Q: The target is the Four and a half LIM domains-containing protein from Eucestoda.

Target sequence: MVEKCAKCHGDITGQVVIALGQKWHNECFVCLGCRTPLQGKSFFNKDGSVYCIECRKEKFDPTCAKCFKKIDPTIKYSVYQDKTYHRDCFTCAQCRLPLDGKRFVSKDGQFVCAHH

Starting minibinder: GPSLPWYDVIIERIDDDGEVTRDEYSLPEKEMKEFVDALVERNDLVPVPMPESDDDDYGFKFAFESDKNGIRVYVRKIKQ

Modelled complex:
């Protein structure tokens, strides 16, 4: 039986890459960012688009809205109003306590616990 | 087949507004274990039971969560 590639829909006459419940040419199952082949490699899938781990870091790792550096997604980080922050960056400007789940206000472009 | 086992690792995060983000990784066994161990340690995750009515296409499953930190991690062995 001749398998059909999930990307190009052509016949697969050689080795078949099996991924995401589908079958692919080796040259069709590649990182969307850098086009490196992904057979036998770890990869990230976002809504059917596949990336190598390196391109995932560049494209999808959150960026801290306070310090503007990438956030390691394996570490708990804070999300507020569609922005992401390192936990140490989402703290009261006066007392440095975490603001997650607490009442606070914005003063002069900084966040401050409500009891200041 | 004869290849090393592969796993899906699914990370769901729920923010204070109830918005859910979902990220999926496909990893070989060694990398999956290292990744999950780091997630568990760094996010204070505890193991939880998987629902038994889930998809039968996977070999076995386990899950972790932290209600306090709004994160869930599901690990599913790919049967191929």

A: All structures and binding effects here are computed, not measured, however plausible they seem.

Q: What does E24W+F35M do to the binder?

A: Predicted binding is reduced. Originally, Glu24 pairs its backbone with target Asn45, and helix residue Phe35 rests against target Thr74. The variant cannot be placed reliably, so its contacts are unknown.

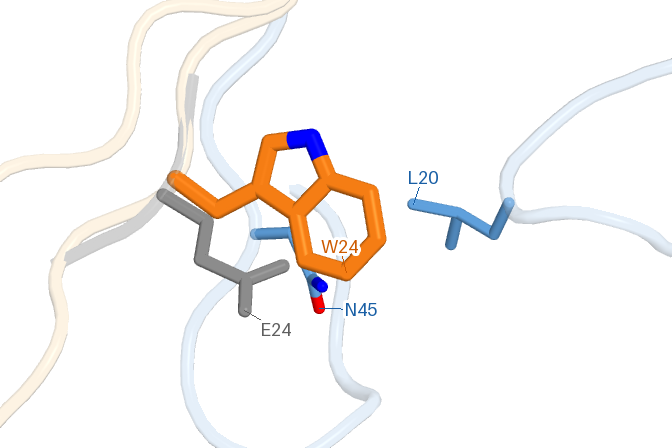
E24W near target Leu20 and Asn45, with the old side chain gray, the new one orange and target residues blue. The close-ups each come from a single predicted structure, whose polar contacts are dashed; the description keeps to bonds found in a majority of the models.

Q: And D23S+F35H?

A: This is a poorer predicted binder, with an uncertain placement. Serine cannot reproduce the salt bridge from strand residue Asp23 to target Lys46, and histidine is more polar than Phe35. Either could matter.

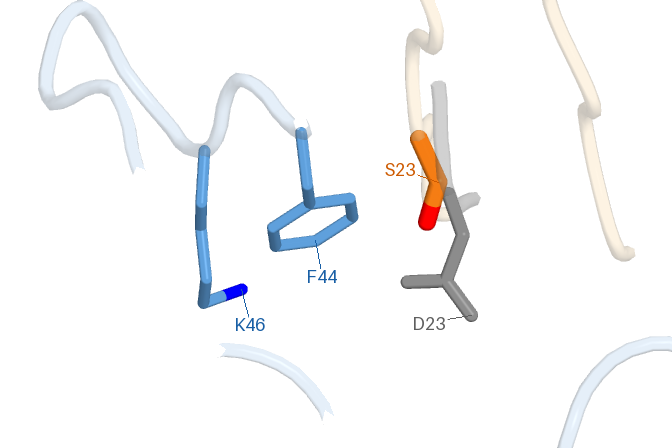
D23S beside target Phe44 and Lys46.

Q: How does S26F+D57R fare?

A: Predicted binding is greatly improved. Phe26 keeps serine's backbone hydrogen bond and contact with target Phe43 while also reaching target Leu20, plausibly burying more hydrophobic surface. Loop residue Arg57 only grazes target Leu20 and Gly21. Both substitutions enter the incumbent, the best design so far.

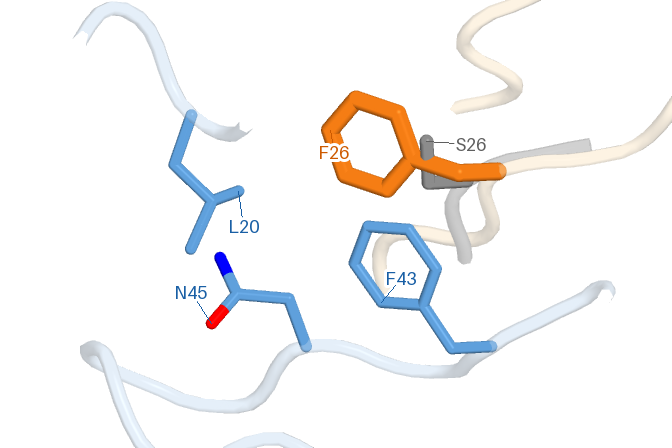
S26F with target Leu20, Phe43 and Asn45.

Q: What about adding E19K+R42N?

A: It is a better predicted binder, and both are kept. In the helix, Asn42 gives up arginine's salt bridge to target Asp72 but still hydrogen-bonds to target Thr74 and touches Ile75. Binder Ala38 now meets that threonine, suggesting a snugger fit. Position 19 has no lasting contact either way.

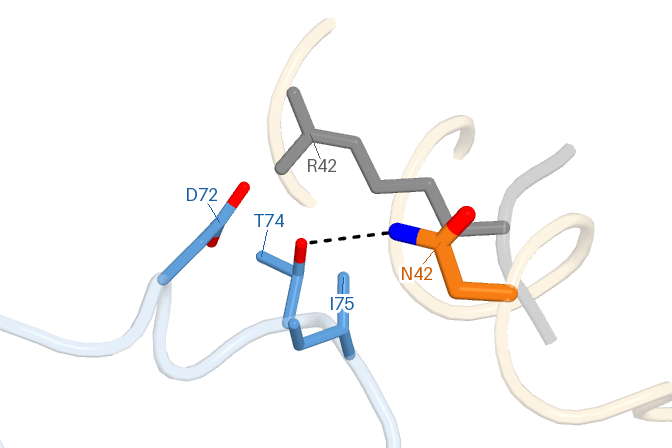
R42N with target Asp72, Thr74 and Ile75.

Q: And L4I+D17E?

A: Predicted binding improves, so both carry forward. Loop residue Asp17 had no stable contact, whereas glutamate, one carbon longer, lies against target Tyr80 and hydrogen-bonds to the backbone of target Gln81 and Asp82. That reach may explain the gain, since neither residue at position 4 engages the target steadily here.

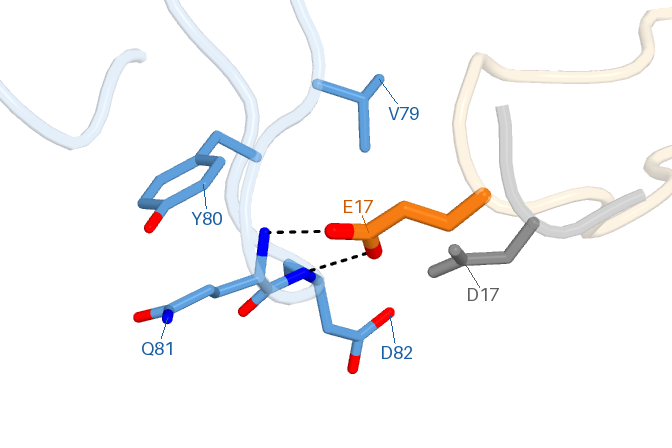
D17E with target Val79, Tyr80, Gln81 and Asp82, the old binder overlaid on the new pose.

Q: What happens with D15E+N43R?

A: The variant is a poorer predicted binder. Arg43 extends asparagine's hydrogen bonding from target Thr74 to the backbone of target Pro73 and Ile75. However, Glu15 loses aspartate's contact with target Val79, and binder Arg13 and Glu17 let go of target Pro73 and Tyr80, respectively.

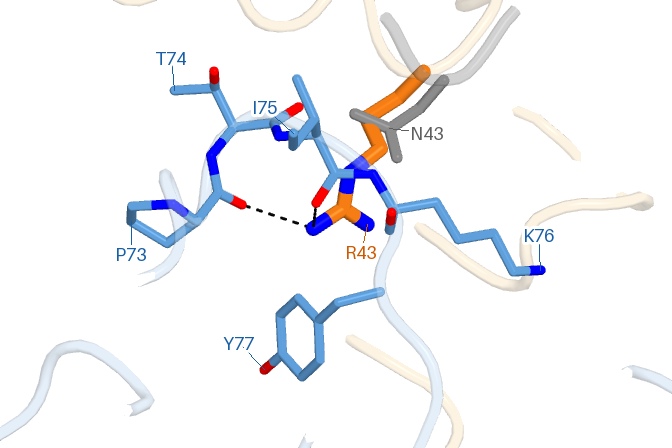
N43R beside target residues Pro73 through Tyr77.

Q: How about E17K+F26N?

A: Predicted binding is sharply reduced. Lys17 retains none of glutamate's contacts, and the small, polar Asn26 keeps its backbone pairing but no longer reaches target Leu20. Both losses probably contribute.

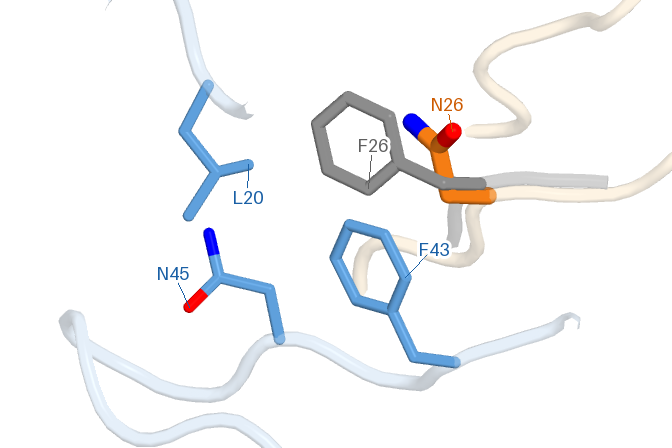
F26N with target Leu20, Phe43 and Asn45.

Q: And W6M+L27K?

A: This gives a better predicted binder, the new incumbent. On the first strand, tryptophan lay across target Gly40, Lys41 and Ser42; flexible Met6 instead meets target Gly40 and Phe43. Lys27 settles against target Ser42, which leucine only brushed, and binder Pro28 joins it. These gains apparently outweigh lost bonds to target Lys46.

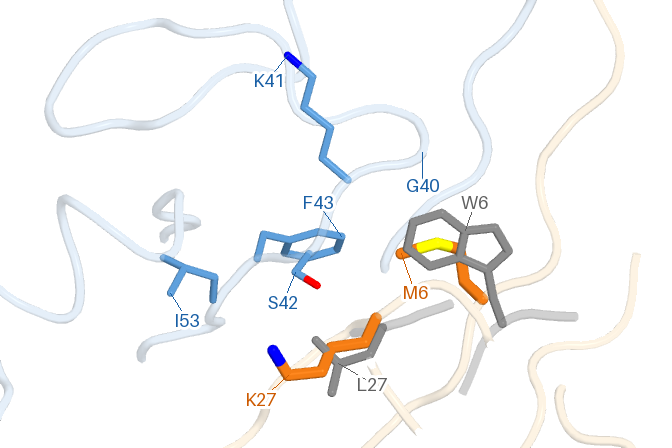
W6M+L27K with target Gly40, Lys41, Ser42, Phe43 and Ile53.

Q: What does L39I+N43E do?

A: Predicted binding is much reduced. Ile39 touches target Thr74 as leucine did, but Glu43 moves its hydrogen bond from the target backbone at Thr74 to Lys76. Binder Ala38 also leaves that threonine, so the helix may sit less well.

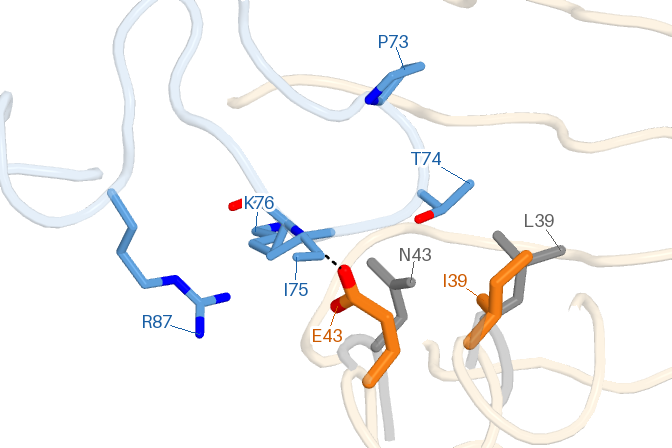
L39I+N43E with target Pro73, Thr74, Ile75, Lys76 and Arg87.

Q: And F26N+K27M?

A: It is a far poorer predicted binder. Asn26 loses the ring's contacts with target Leu20 and Asn45, and Met27 only skims target Ser42. Backbone pairing survives, which suggests that the side chains matter too.

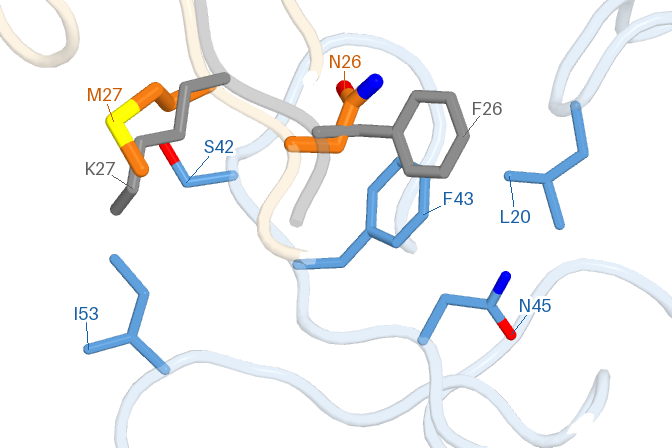
F26N+K27M with target Leu20, Ser42, Phe43, Asn45 and Ile53.

Q: What follows from D16E+K27N?

A: Predicted binding is reduced. Glu16 adds loop contacts with target Phe90 and Gly101 but presses against the like-charged target Asp100. Asn27 trades packing against target Ser42 for a hydrogen bond. Binder Asp23 also loses its salt bridge, by now with target Arg56, which may offset the gains.

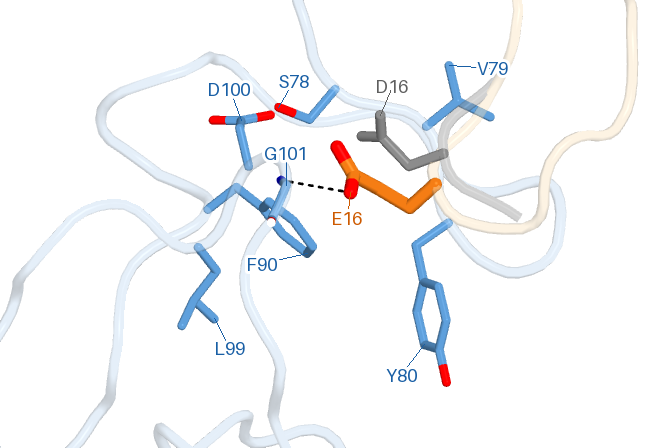
D16E with target Val79, Phe90, Asp100 and Gly101.

Q: How does E17K+E24V compare?

A: It is a much poorer predicted binder. Lysine again abandons target Tyr80, Gln81 and Asp82, although its charge might seem to suit that aspartate. Val24 preserves backbone pairing with target Asn45 but cannot make glutamate's additional hydrogen bond.

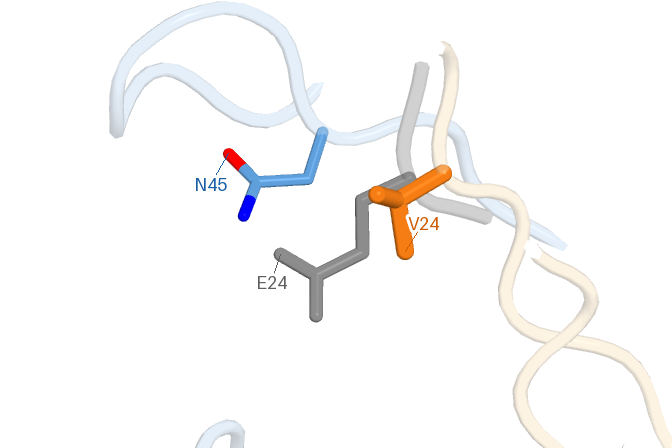
E24V beside target Asn45.

Q: And M6H+N69W?

A: Predicted binding is reduced, despite new contacts. His6 keeps methionine's partners and adds a hydrogen bond to the backbone of target Lys41. Loop residue Trp69 touches target Arg87 as well as Lys76. The cost may lie elsewhere, as binder Glu17 slips from target Tyr80 and Gln81.

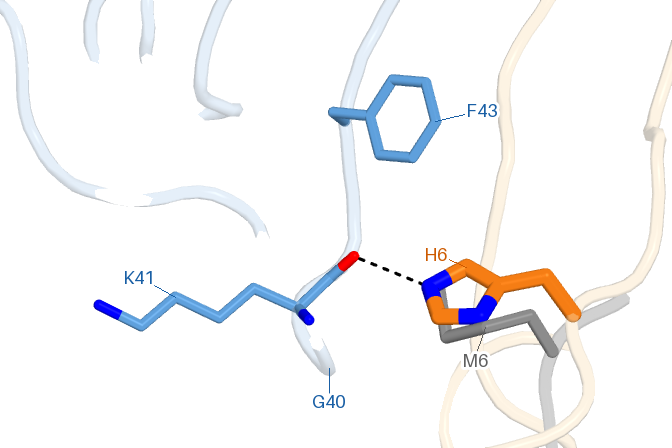
M6H with target Gly40, Lys41 and Phe43.

Q: What about D23R+N42Q?

A: Predicted binding is strongly reduced. Arg23 bridges to target Asp61 instead of Arg56, and neighbouring binder Tyr25 loses its contact with target Ile53 and its hydrogen bond to Arg56. The longer Gln42 misses asparagine's hydrogen bond to target Thr74.

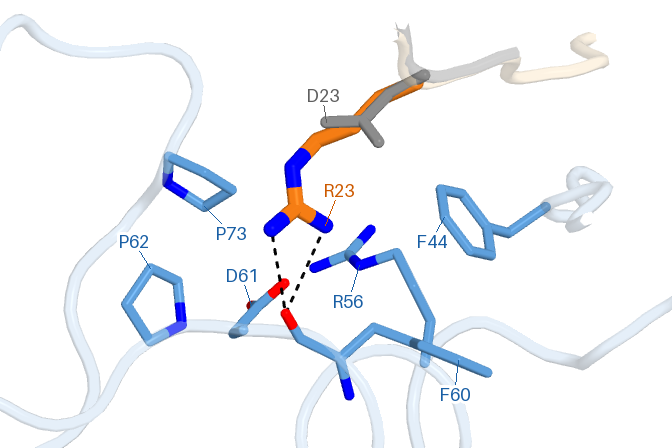
D23R with target Phe44, Arg56, Phe60, Asp61 and Pro73.

Q: And D23H+E24M?

A: The result is a far poorer predicted binder with no dependable pose. Both acids on the pairing strand are gone, so losing their polar bonds to target Arg56 and Asn45 is a plausible cause.

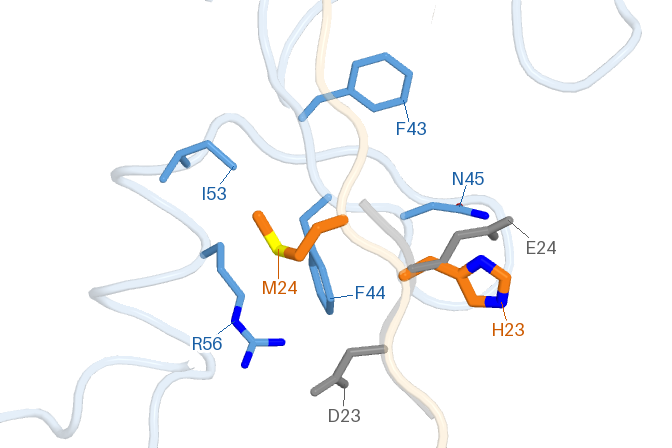
D23H+E24M overlaid on the earlier design's pose, with target Phe43, Phe44, Asn45, Ile53 and Arg56.

Q: What does M6W+N42Y do?

A: Predicted binding is greatly reduced. Trp6 returns to target Gly40, Lys41 and Ser42, leaving Phe43. Bulky Tyr42 gains a backbone bond to target Lys76 but loses the hydrogen bond to target Thr74.

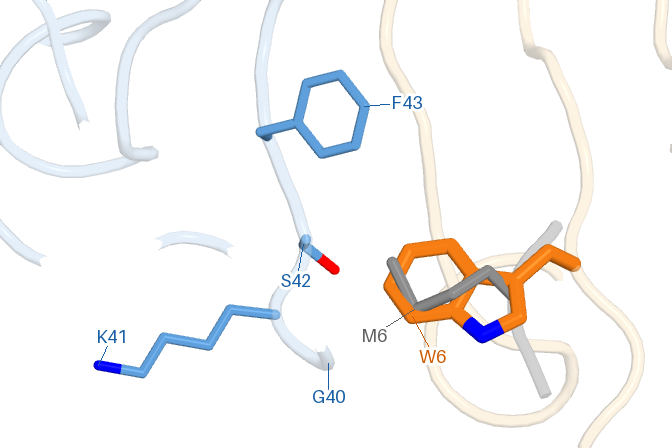
M6W with target Gly40, Lys41, Ser42 and Phe43.

Q: And G1L+N42Y?

A: This too is a much poorer predicted binder. Leu1 gives the previously free terminus a contact with target Val16, but Tyr42 touches only target Ile75. In both Tyr42 variants, binder Glu17 also leaves target Tyr80 and Gln81, casting suspicion on the shared tyrosine.

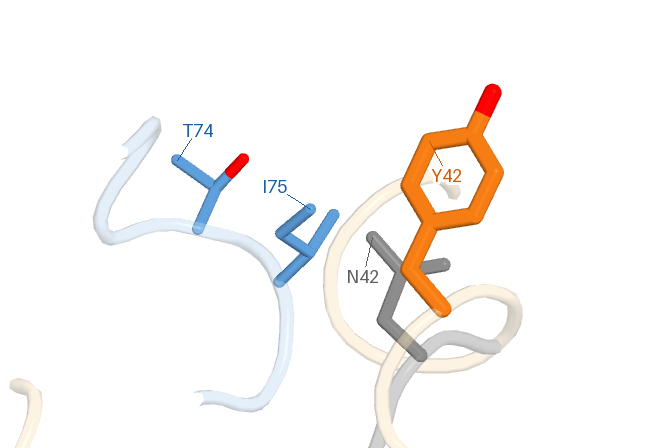
N42Y beside target Thr74 and Ile75.

Q: How does P28G+F35Y fare?

A: Predicted binding is heavily reduced, and the binder shifts position. Gly28 loses proline's contact with target Ser42 and may loosen the loop. Tyr35 still meets target Thr74, so the effect of its added hydroxyl is unclear.

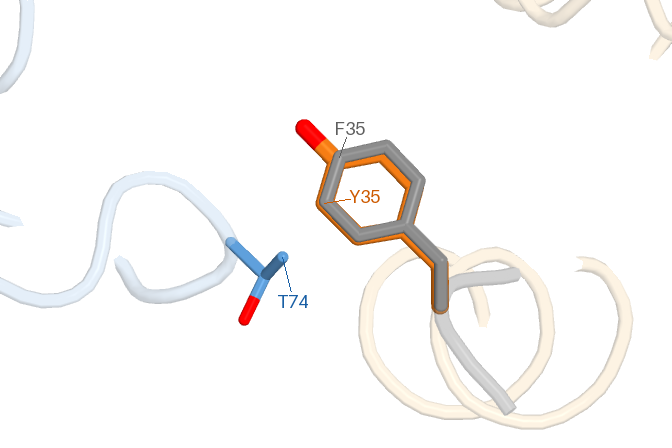
F35Y beside target Thr74.

Q: And R13L+P28Q?

A: It is a far poorer predicted binder, and its position is unresolved. Leucine's side chain cannot replace the hydrogen bond from strand residue Arg13 to the backbone of target Pro73, and glutamine lacks the rigid ring that rested against target Ser42.

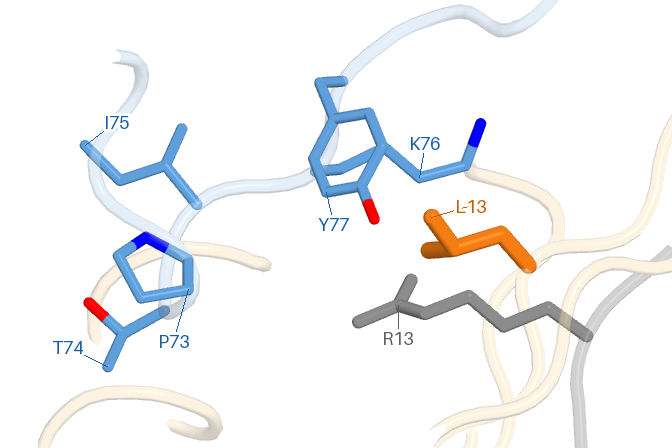
R13L beside target residues Pro73 through Tyr77.

Q: Which design comes out best?

A: The incumbent carrying L4I+W6M+D17E+E19K+S26F+L27K+R42N+D57R is a far better predicted binder than the start, with a confidently modelled interface.

Final sequence: GPSIPMYDVIIERIDDEGKVTRDEYFKPEKEMKEFVDALVENNDLVPVPMPESDDDRYGFKFAFESDKNGIRVYVRKIKQ

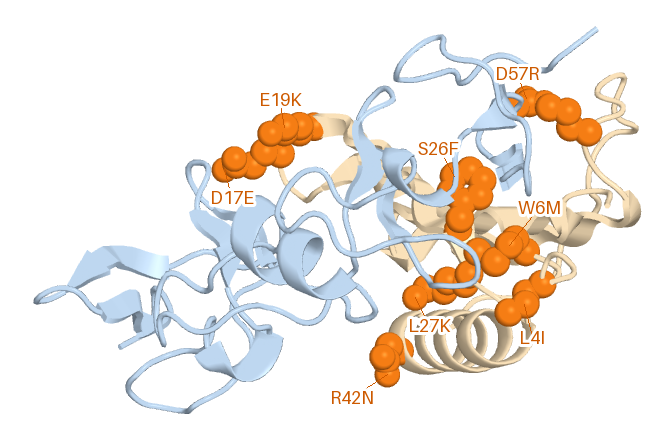
The final complex, with the target pale blue, the binder pale orange and the changed side chains as orange spheres.

Q: What does this target want from a binder?

A: Substitutions come in pairs, so individual roles remain inferences. The predictions favor a strand that pairs with target Phe43 and Asn45, carrying acids at 23 and 24 for target Arg56 and Asn45, Tyr25 against target Phe44 and Ile53, and a large hydrophobic ring at 26 reaching target Leu20. Nearby, they favor flexible Met6 against target Phe43, with Lys27 and Pro28 against target Ser42.

Around target Thr74, they favor a helix offering nonpolar Phe35, Ala38 and Leu39, plus short hydrogen-bonding amides at 42 and 43. Binder Arg13 holds the backbone of target Pro73, and Glu17 supplies the reach to target Tyr80, Gln81 and Asp82.

They argue against lysine at 17, asparagine at 26, longer or bulkier residues at 42, and replacing Asp23, Glu24 or Pro28. Extra local contacts often fail to improve predicted binding when established ones are lost elsewhere.